User: The target is the HipA N-terminal domain-containing protein from the Vibrio harveyi group, possibly one domain of a larger protein. HipA-type proteins are best known as the toxin half of bacterial toxin–antitoxin pairs. The binder is a 91-residue helical minibinder.
Target sequence: MPSLIAHINNTKIGHLTKTTDGSMQFCYDDNWLDKSNAYPISLSLPLQSQPHKGDPVANYFDNLLPDLTSTRKNIQRRHSTASTNTFDLLHAIGRDCVGSLSLVPEEEVEEALLRNSMELNQETTI
Starting binder sequence: SDQMFLDYAAKMLKKLFLGAEFEKMSEKHQEKVDAVVKKYSLKLLPIMKDIAKEVGGDDEDSRIAFQFRLQEAMNNYQGPFQPEVYKILAQ

Co-folded model of the target and the binder:
């Protein structure tokens, strides 16, 4: 199942998954939930360990995108997405969507972690 | 104008930080939460002016860039914003 990893300021806070029926689910990261100063990304998506489903998820993530239909179609054309649905658009531009969240495809997170590990070893900083 | 920026910031704060939960609040809670939204809109105002200068236009790409830059700036306030709202709702 395709997944987008959500970060705030390079801290993993959760992930967004597209289910087989095309709906979306959002799950907070356990490490984020354990932080004493954790906060939800929206009042409509309270901190909990169970996945969020339904309209609260769809509405929040749709609200991260520009709301004009013509703009969404232009994003689709530029990035050759399969559709203009919210998940497919966020999969294409969520890394560059520097808003309240960074949304990175799961397979790209592993490459980014390997790159950062190589840079950290060169600096040897704490 | 400043009022256009303040209105847009308030809309974005409600849309992203509160969602549909704002409409479920009592009128008393909505009034107090609106005061919090105004407080953070005022903090965002000078930042939005700077973003508008840097983006420089009103075409489609400029409006997208403005929205994403504003959403990034709002991220710095989500941590203090949410507890203030929870405190109101606990009353």
């Amino acid at each position: 199942m395709p997944s987008l990893i959500a970060h705030i300021n390079n801290t993993k806070i959760g992930h967004l998954t597209k289910t087989t029926d095309g709906s979306m689910q959002f799950c907070y990261d356990d490490n984020w939930l354990d932080k004493s100063n954790a906060y939800p990304i929206s009042l409509s998506l309270p901190l909990q360990s169970q996945p969020h489903k339904g309209d609260p998820v769809a509405n929040y993530f749709d609200n991260l995108l520009p709301d004009l239909t013509s703009t969404r179609k232009n994003i689709q054309r530029r990035h050759s997405t399969a559709s203009t649905n919210t998940f497919d658009l966020l999969h294409a531009i969520g890394r560059d969507c520097v808003g309240s969240l960074s949304l990175v495809p799961e397979e790209e997170v592993e490459e980014a972690l390997l790159r950062n590990s190589m840079e950290l070893n060169q600096e040897t900083t704490i | 104008s400043d009022q256009m920026f303040l209105d847009y910031a308030a809309k974005m704060l409600k849309k992203l930080f509160l969602g549909a939960e704002f409409e479920k609040m009592s009128e008393k809670h909505q009034e107090k939460v609106d005061a919090v939204v105004k407080k953070y809109s005022l903090k965002l105002l000078p930042i939005m002016k700077d973003i508008a200068k840097e983006v420089g236009g009103d075409d489609e790409d400029s409006r997208i860039a403005f929205q994403f830059r504003l959403q990034e700036a709002m991220n710095n306030y989500q941590g203090p914003f949410q507890p203030e709202v929870y405190k109101i709702l606990a009353q």
Which part of the target does the binder cover?

Expert: It covers a mixed surface. One part is the loop Y39 to S44, with nonpolar side chains and exposed backbone. Next to it lie helix residues Y60, N63, L64, S70, T71, N74 and R78, then the loop around L65 and P66, with I93, C97 and G99 to L101 beyond. Binder helix 4 supplies most contacts; helix 1 and the start of helix 2 add the rest. Everything said here about binding comes from computed structure models, not from measurements.

User: The starting design is the first reference. Take the mutant with E21→L (helix 2), D61→N and Q67→F (both helix 4). How does it fare?

Expert: It comes out behind in the prediction, so the reference stays. Binder E21 touches target L43 and S44, and L21 keeps only L43. D61 forms a salt bridge with target R78; N61 keeps just a hydrogen bond, probably a weaker tie because asparagine has no charge. F67 gains L64, L65 and P66, which Q67 only grazes. The three effects can't be separated.

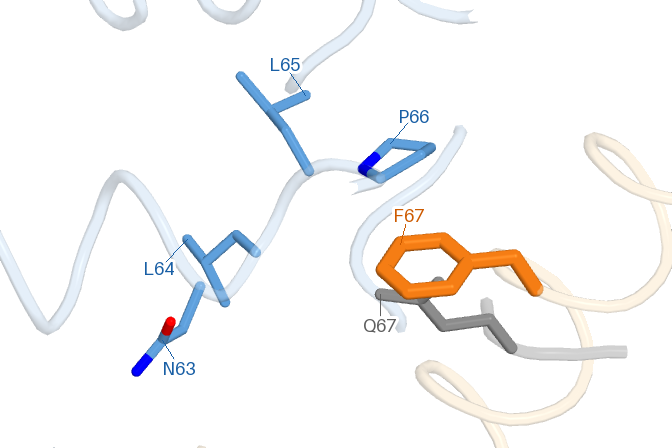
Q67→F on the binder, old side chain gray and new one orange, near target residues N63, L64, L65 and P66 in blue. These views use one predicted model apiece and draw its polar contacts as dashes; the discussion ignores those that don't recur across predictions.

User: What about K15→H in helix 1 with Q67→R and G79→S in helix 4?

Expert: This mutant scores far below the reference, which is kept. K15 rests on target N63, while Q67 and G79 make only slight contact, G79 with Y39. The model finds no reliable placement for the mutant, so its new contacts can't be read, and the contacts don't say which mutation is to blame.

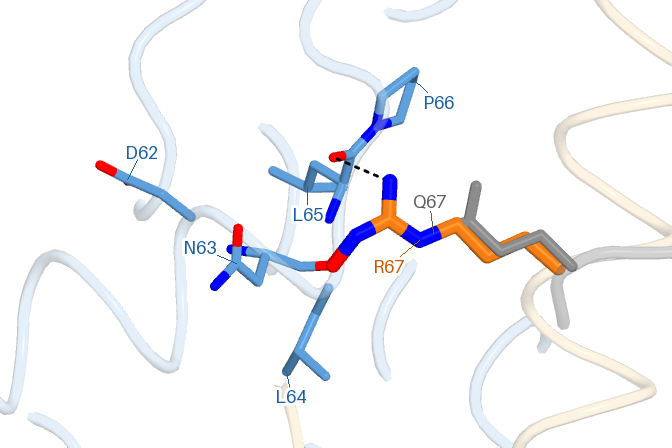
Q67→R on the binder, near target residues D62, N63, L64, L65 and P66.

User: Next, K15→P in helix 1, G19→K in the loop after it, and E60→L in helix 4?

Expert: The combination is computed to be strongly unfavorable, and the reference holds. E60 hydrogen-bonds to target T71 and N74, and leucine's side chain can't do that, which may be part of the loss. Proline also tends to disrupt helices. With no trustworthy pose and three mutations at once, neither idea is isolated.

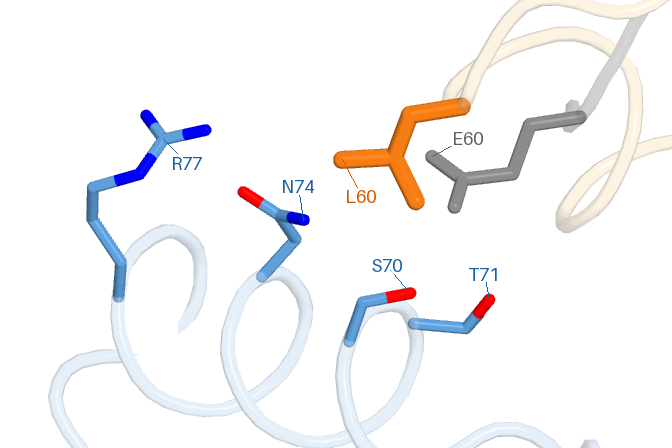
E60→L on the binder, near target residues S70, T71, N74 and R77.

User: Now a single mutation, Q67→Y in helix 4?

Expert: It is inferior by the score, and the reference is unchanged. Y67 actually gains contacts: its side chain hydrogen-bonds to the backbone of target N63 and L65 and lies against L64, L65 and P66. Elsewhere, binder L89 lets go of L43. Perhaps the bulkier ring costs more than it earns here, but the contacts alone don't settle it.

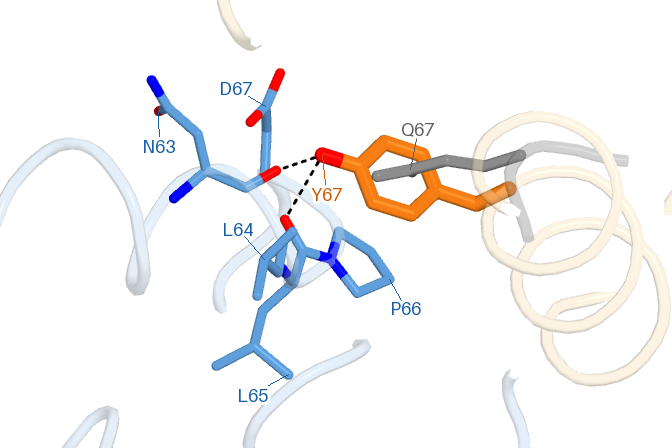
Q67→Y on the binder, near target residues N63, L64, L65, P66 and D67.

User: And F68→V, one position along the same helix?

Expert: The modelled interaction gets much weaker, so F68 stays in the reference. This phenylalanine fills a nonpolar patch made by target P66, I93 and C97. Valine is much smaller and probably leaves part of that patch uncovered. The mutant's own pose is too uncertain to show which contacts survive.

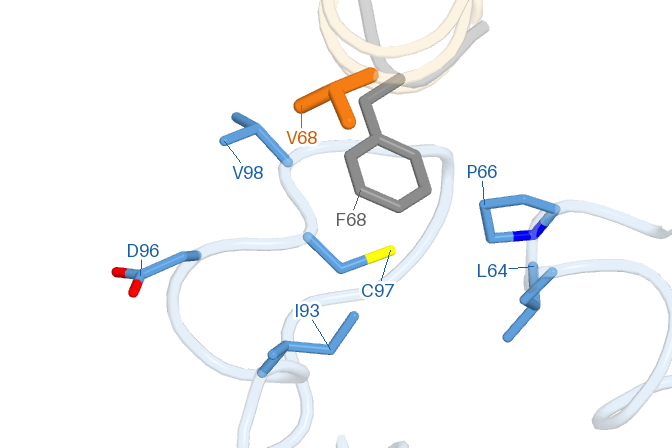
F68→V on the binder, laid onto the earlier design's pose, near target residues L64, P66, I93, D96, C97 and V98.

User: Q78 in helix 4 touches target Y39 and I41, and its side chain hydrogen-bonds to the backbone of P40 and I41. What does Q78→L do?

Expert: It comes out ahead in the prediction and becomes the new reference. L78 still covers Y39 and I41 but gives up both hydrogen bonds, while binder Q82 picks up one to the backbone of P40. The likely reason is that a nonpolar side chain suits these neighbors better than a polar one.

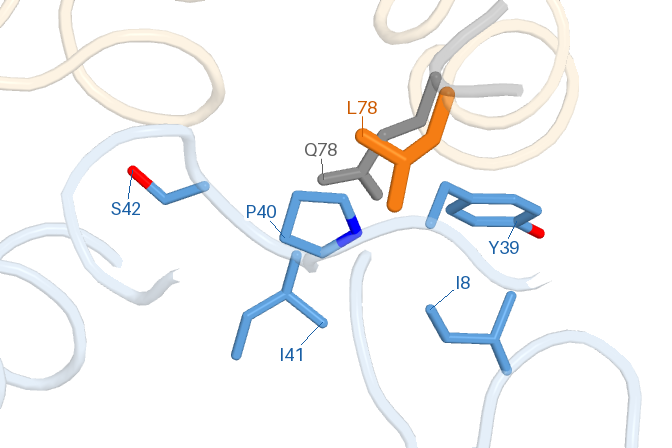
Q78→L on the binder, near target residues I8, Y39, P40, I41 and S42.

User: With L78 in place, would E72→L, also in helix 4, do something similar?

Expert: No, it scores far below the reference, which keeps E72. The glutamate sits against target G99, in a loop beside S100. Leucine offers no charge or hydrogen-bonding group, and this more polar stretch may reward it less. That is a guess, since the mutant has no dependable pose.

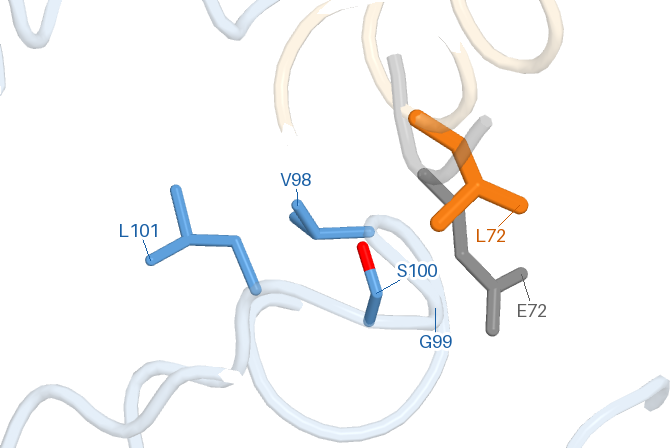
E72→L on the binder, near target residues V98, G99, S100 and L101.

User: F17 is in helix 1, and its backbone pairs with the backbone of target L43. What happens with F17→Y?

Expert: The mutant is inferior by the score, and F17 remains. The pairing with L43 survives, and the backbone of Y17 adds a hydrogen bond to S42. Meanwhile, binder N75 loses S100 and Q82 loses its bond to P40. Those distant losses may matter, but nothing at position 17 itself explains the drop.

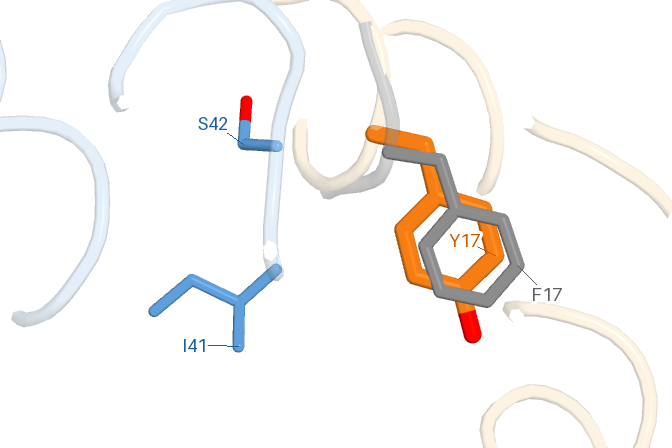
F17→Y on the binder, near target residues I41 and S42.

User: Consider L18→F in helix 1, E21→L in helix 2 and D61→G in helix 4 together.

Expert: Together they are computed to be highly unfavorable, so the reference carries on. L18 and E21 both touch target L43, and D61 holds R78 by a salt bridge. Glycine has no side chain to replace that charge, a plausible part of the loss. The new pose is unreliable, and no single mutation can be blamed.

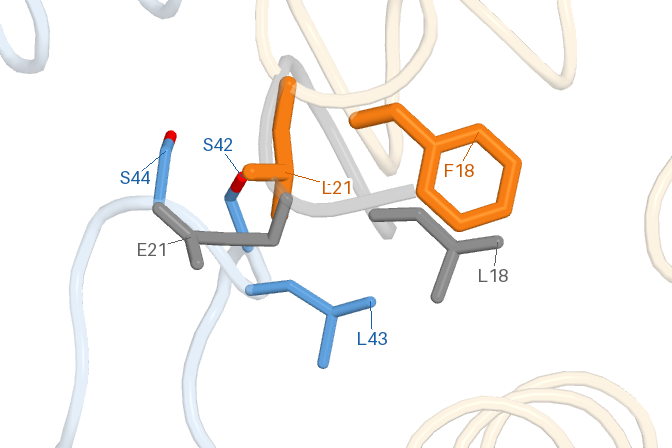
E21→L and L18→F on the binder, near target residues S42, L43 and S44.

User: Back to position 17 alone: F17→H?

Expert: This one lands about level with the reference, and F17 is kept. The backbone pairing with target L43 is intact, while binder E60 loses a hydrogen bond to the backbone of T71. Since position 17 works mainly through its backbone, a changed side chain may matter little in this case.

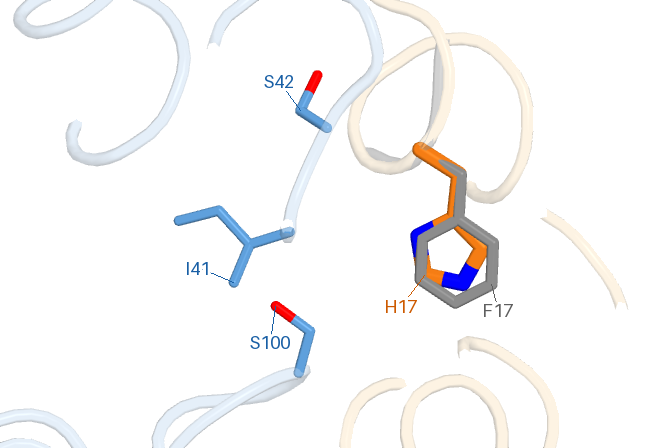
F17→H on the binder, near target residues I41, S42 and S100.

User: Q82 in helix 4 touches target Y39 and P40 and hydrogen-bonds to the backbone of P40. How about Q82→H?

Expert: The score hardly moves, so Q82 stays. H82 keeps the bond to P40 and reaches S42 and L43, but no longer touches Y39. F17's backbone gains a bond to S42, and E60 loses its bond to T71. These gains and losses may roughly cancel.

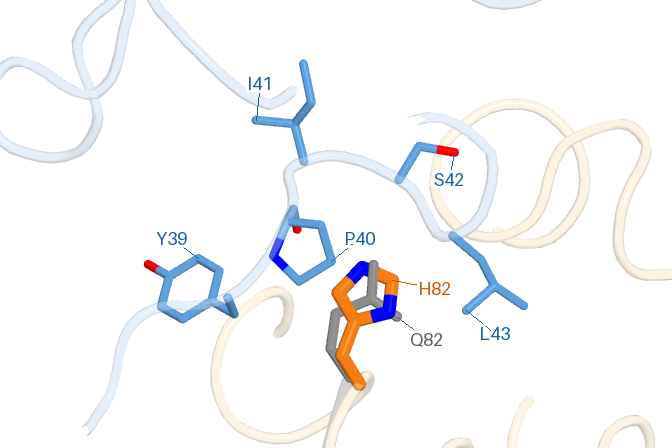
Q82→H on the binder, near target residues Y39, P40, I41, S42 and L43.

User: What of E21→R in helix 2 with Q67→E and N75→D in helix 4?

Expert: This mutant falls far behind the reference, which is retained. E21 touches target L43 and S44, N75 touches S100, and Q67 barely makes contact. All three mutations alter charge, which may upset the fit, but the model gives no firm pose and can't say where.

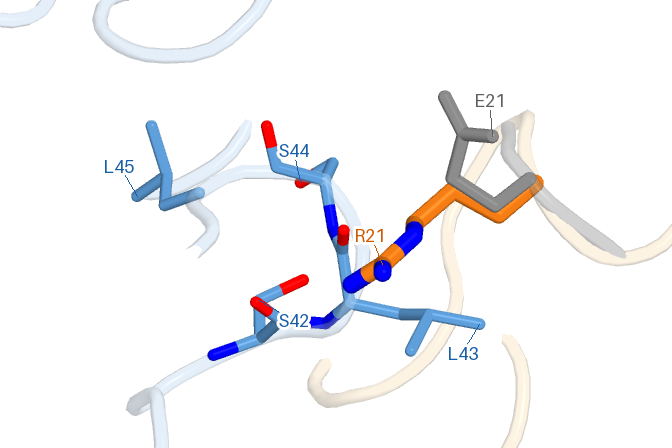
E21→R on the binder, laid onto the earlier design's pose, near target residues S42, L43, S44 and L45.

User: Then F17→Y in helix 1 with L78→R and Y86→F in helix 4?

Expert: The modelled interaction weakens greatly, and the reference stands. L78 covers target Y39 and I41, where a charged arginine is probably a poor replacement. Y86 rests on P40 and L43. The mutant's placement is not dependable, so the shares of the three mutations remain unknown.

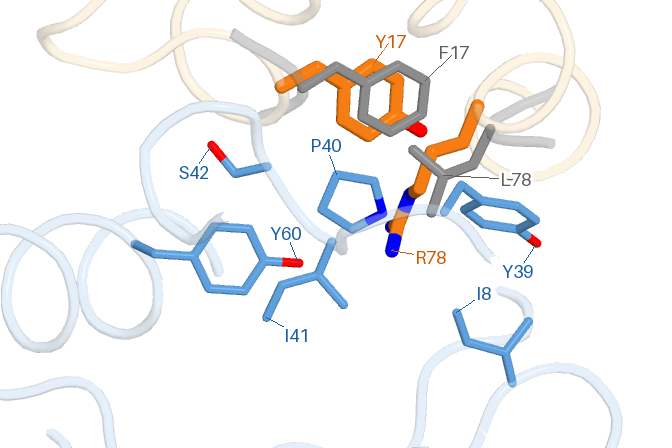
L78→R and F17→Y on the binder, near target residues I8, Y39, P40, I41, S42 and Y60.

User: Position 68 again, this time F68→L?

Expert: It scores below the reference, so phenylalanine stays. F68 touches target P66, I93, C97 and V98; L68 keeps only P66. Leucine is nonpolar too, but it is smaller and lacks the ring, which probably explains the lost coverage. Binder Q82 also loses its contact with P40.

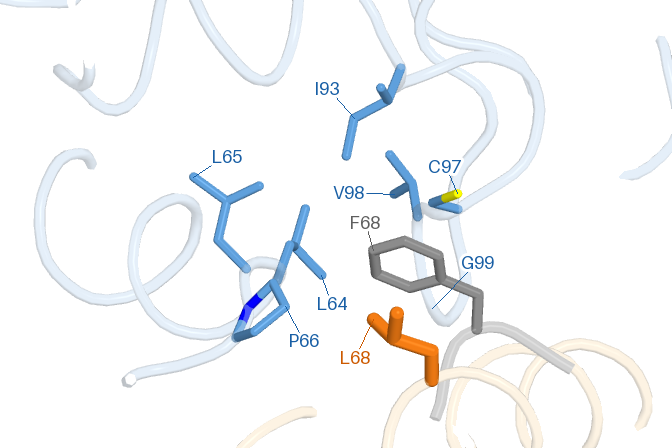
F68→L on the binder, near target residues L64, L65, P66, I93, C97, V98 and G99.

User: Next, F17→L in helix 1, K38→A in helix 3 and Q82→F in helix 4?

Expert: The trio is superior by the score and becomes the new reference. F82 now covers target P40, I41, S42 and L43, and its nonpolar ring probably suits that loop. L17 keeps the backbone pairing with L43 and adds a backbone bond to S42. K38 has no steady target contact before or after. Some contacts are lost: E60 to T71, L78 to I41, Y86 to P40. Credit belongs to the group.

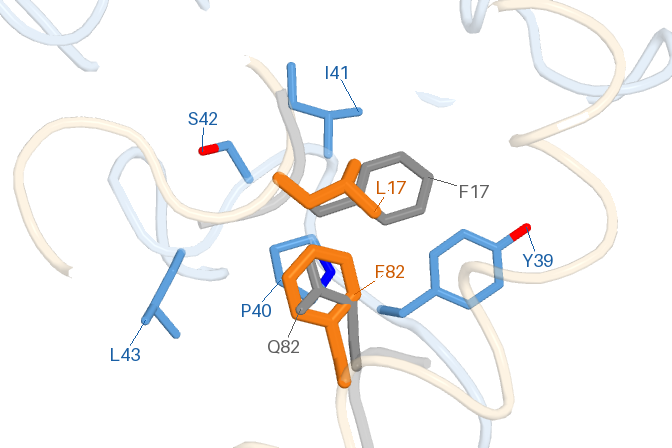
Q82→F and F17→L on the binder, near target residues Y39, P40, I41, S42 and L43.

User: Starting from that, L17→Y in helix 1 with Q67→W and E72→G in helix 4?

Expert: It comes out behind, so L17, Q67 and E72 are kept. W67 rests on target P66 and its side chain bonds to the backbone of L64. Against that, Y17 loses the backbone bond to S42, and G72 only skims V98, G99 and S100, as expected without a side chain. E60, F82 and Y86 each regain a contact, yet the total is still lower.

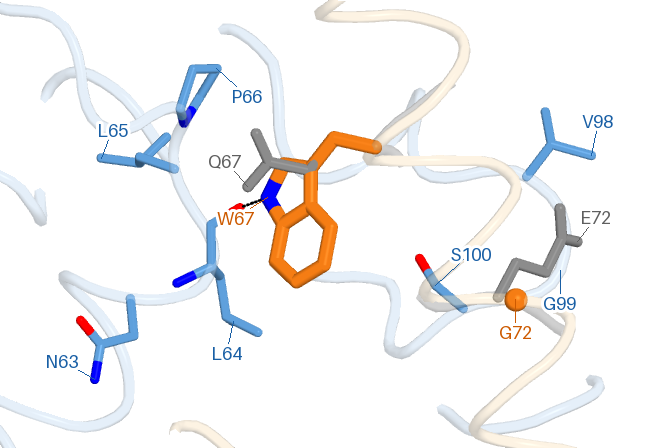
Q67→W and E72→G on the binder, near target residues N63, L64, L65, P66, V98, G99 and S100.

User: And F68→L, Q71→S and N75→G, all in helix 4?

Expert: This is computed to be unfavorable, and the reference is unchanged. L68 loses target P66 and I93, grazing only D96. S71 trades a bond to the backbone of L64 for one to G99. G75, with no side chain, keeps only faint contact where N75 rests on I8 and S100. The smaller side chains probably cover less of the target, though the shares can't be split.

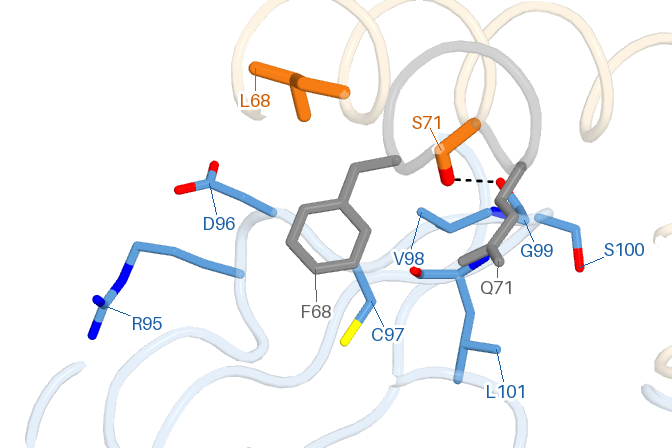
Q71→S and F68→L on the binder, near target residues R95, D96, C97, V98, G99, S100 and L101.

User: Finally, L18→S in helix 1, M25→Q in a loop and L78→I in helix 4?

Expert: The mutant scores far below the reference, which keeps all three residues. L18 rests on target L43, and small, polar serine is probably a poor substitute there. M25 only brushes L43, and L78 touches Y39. No reliable pose emerges, so the blame can't be assigned.

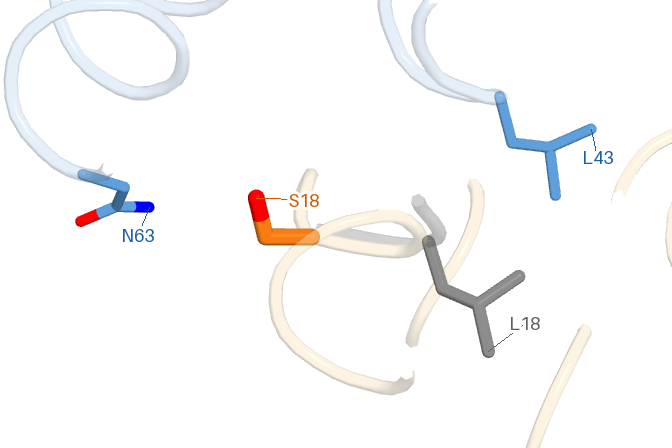
L18→S on the binder, laid onto the earlier design's pose, near target residues L43 and N63.

User: So which design ends up best?

Expert: The one carrying F17→L, K38→A, Q78→L and Q82→F. It is predicted to be far better than the starting design, with a confidently modelled interface.
Final binder sequence: SDQMFLDYAAKMLKKLLLGAEFEKMSEKHQEKVDAVVAKYSLKLLPIMKDIAKEVGGDDEDSRIAFQFRLQEAMNNYLGPFFPEVYKILAQ

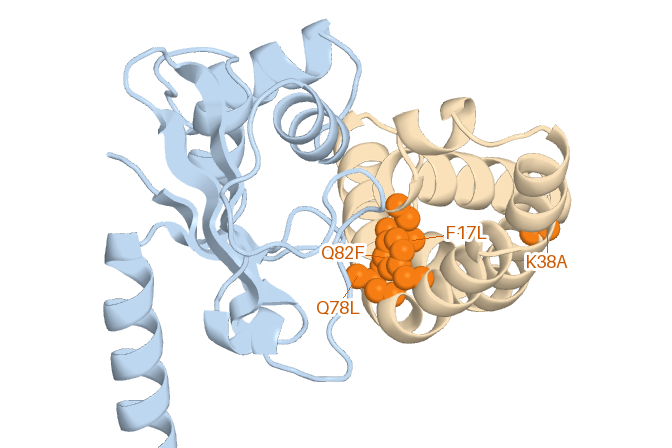
The whole final complex, target pale blue and binder pale orange, with the side chains that differ from the start shown as orange spheres.

User: What does this target want from a binder?

Expert: The predictions favor a helix 4 with a different side chain for each neighborhood. Facing target P66 and I93, position 68 wants phenylalanine: valine and leucine each fall behind when tried alone. Facing Y39, position 78 favors leucine over glutamine, also shown alone; arginine and isoleucine appear only in failing groups. At 82, phenylalanine covers P40 to L43 in a winning group, while histidine alone merely breaks even.

Polar contacts matter too. Keeping E60 near T71 and N74, and D61 opposite R78, is the cautious choice, though both were changed only in groups. E72 by G99 is better supported, since leucine alone does badly there. At 67, extra contact is no guarantee: tyrosine alone gains contacts yet scores lower, and no group with a change there wins.

In helix 1, the backbone pairing with L43 persists wherever the pose can be read. Leucine at 17 belongs to the winning group, histidine is neutral and tyrosine alone is worse. L18 is best left nonpolar and unchanged, though it too was tested only in groups. Above all, avoid shrinking F68, and don't judge a mutation by its number of new contacts.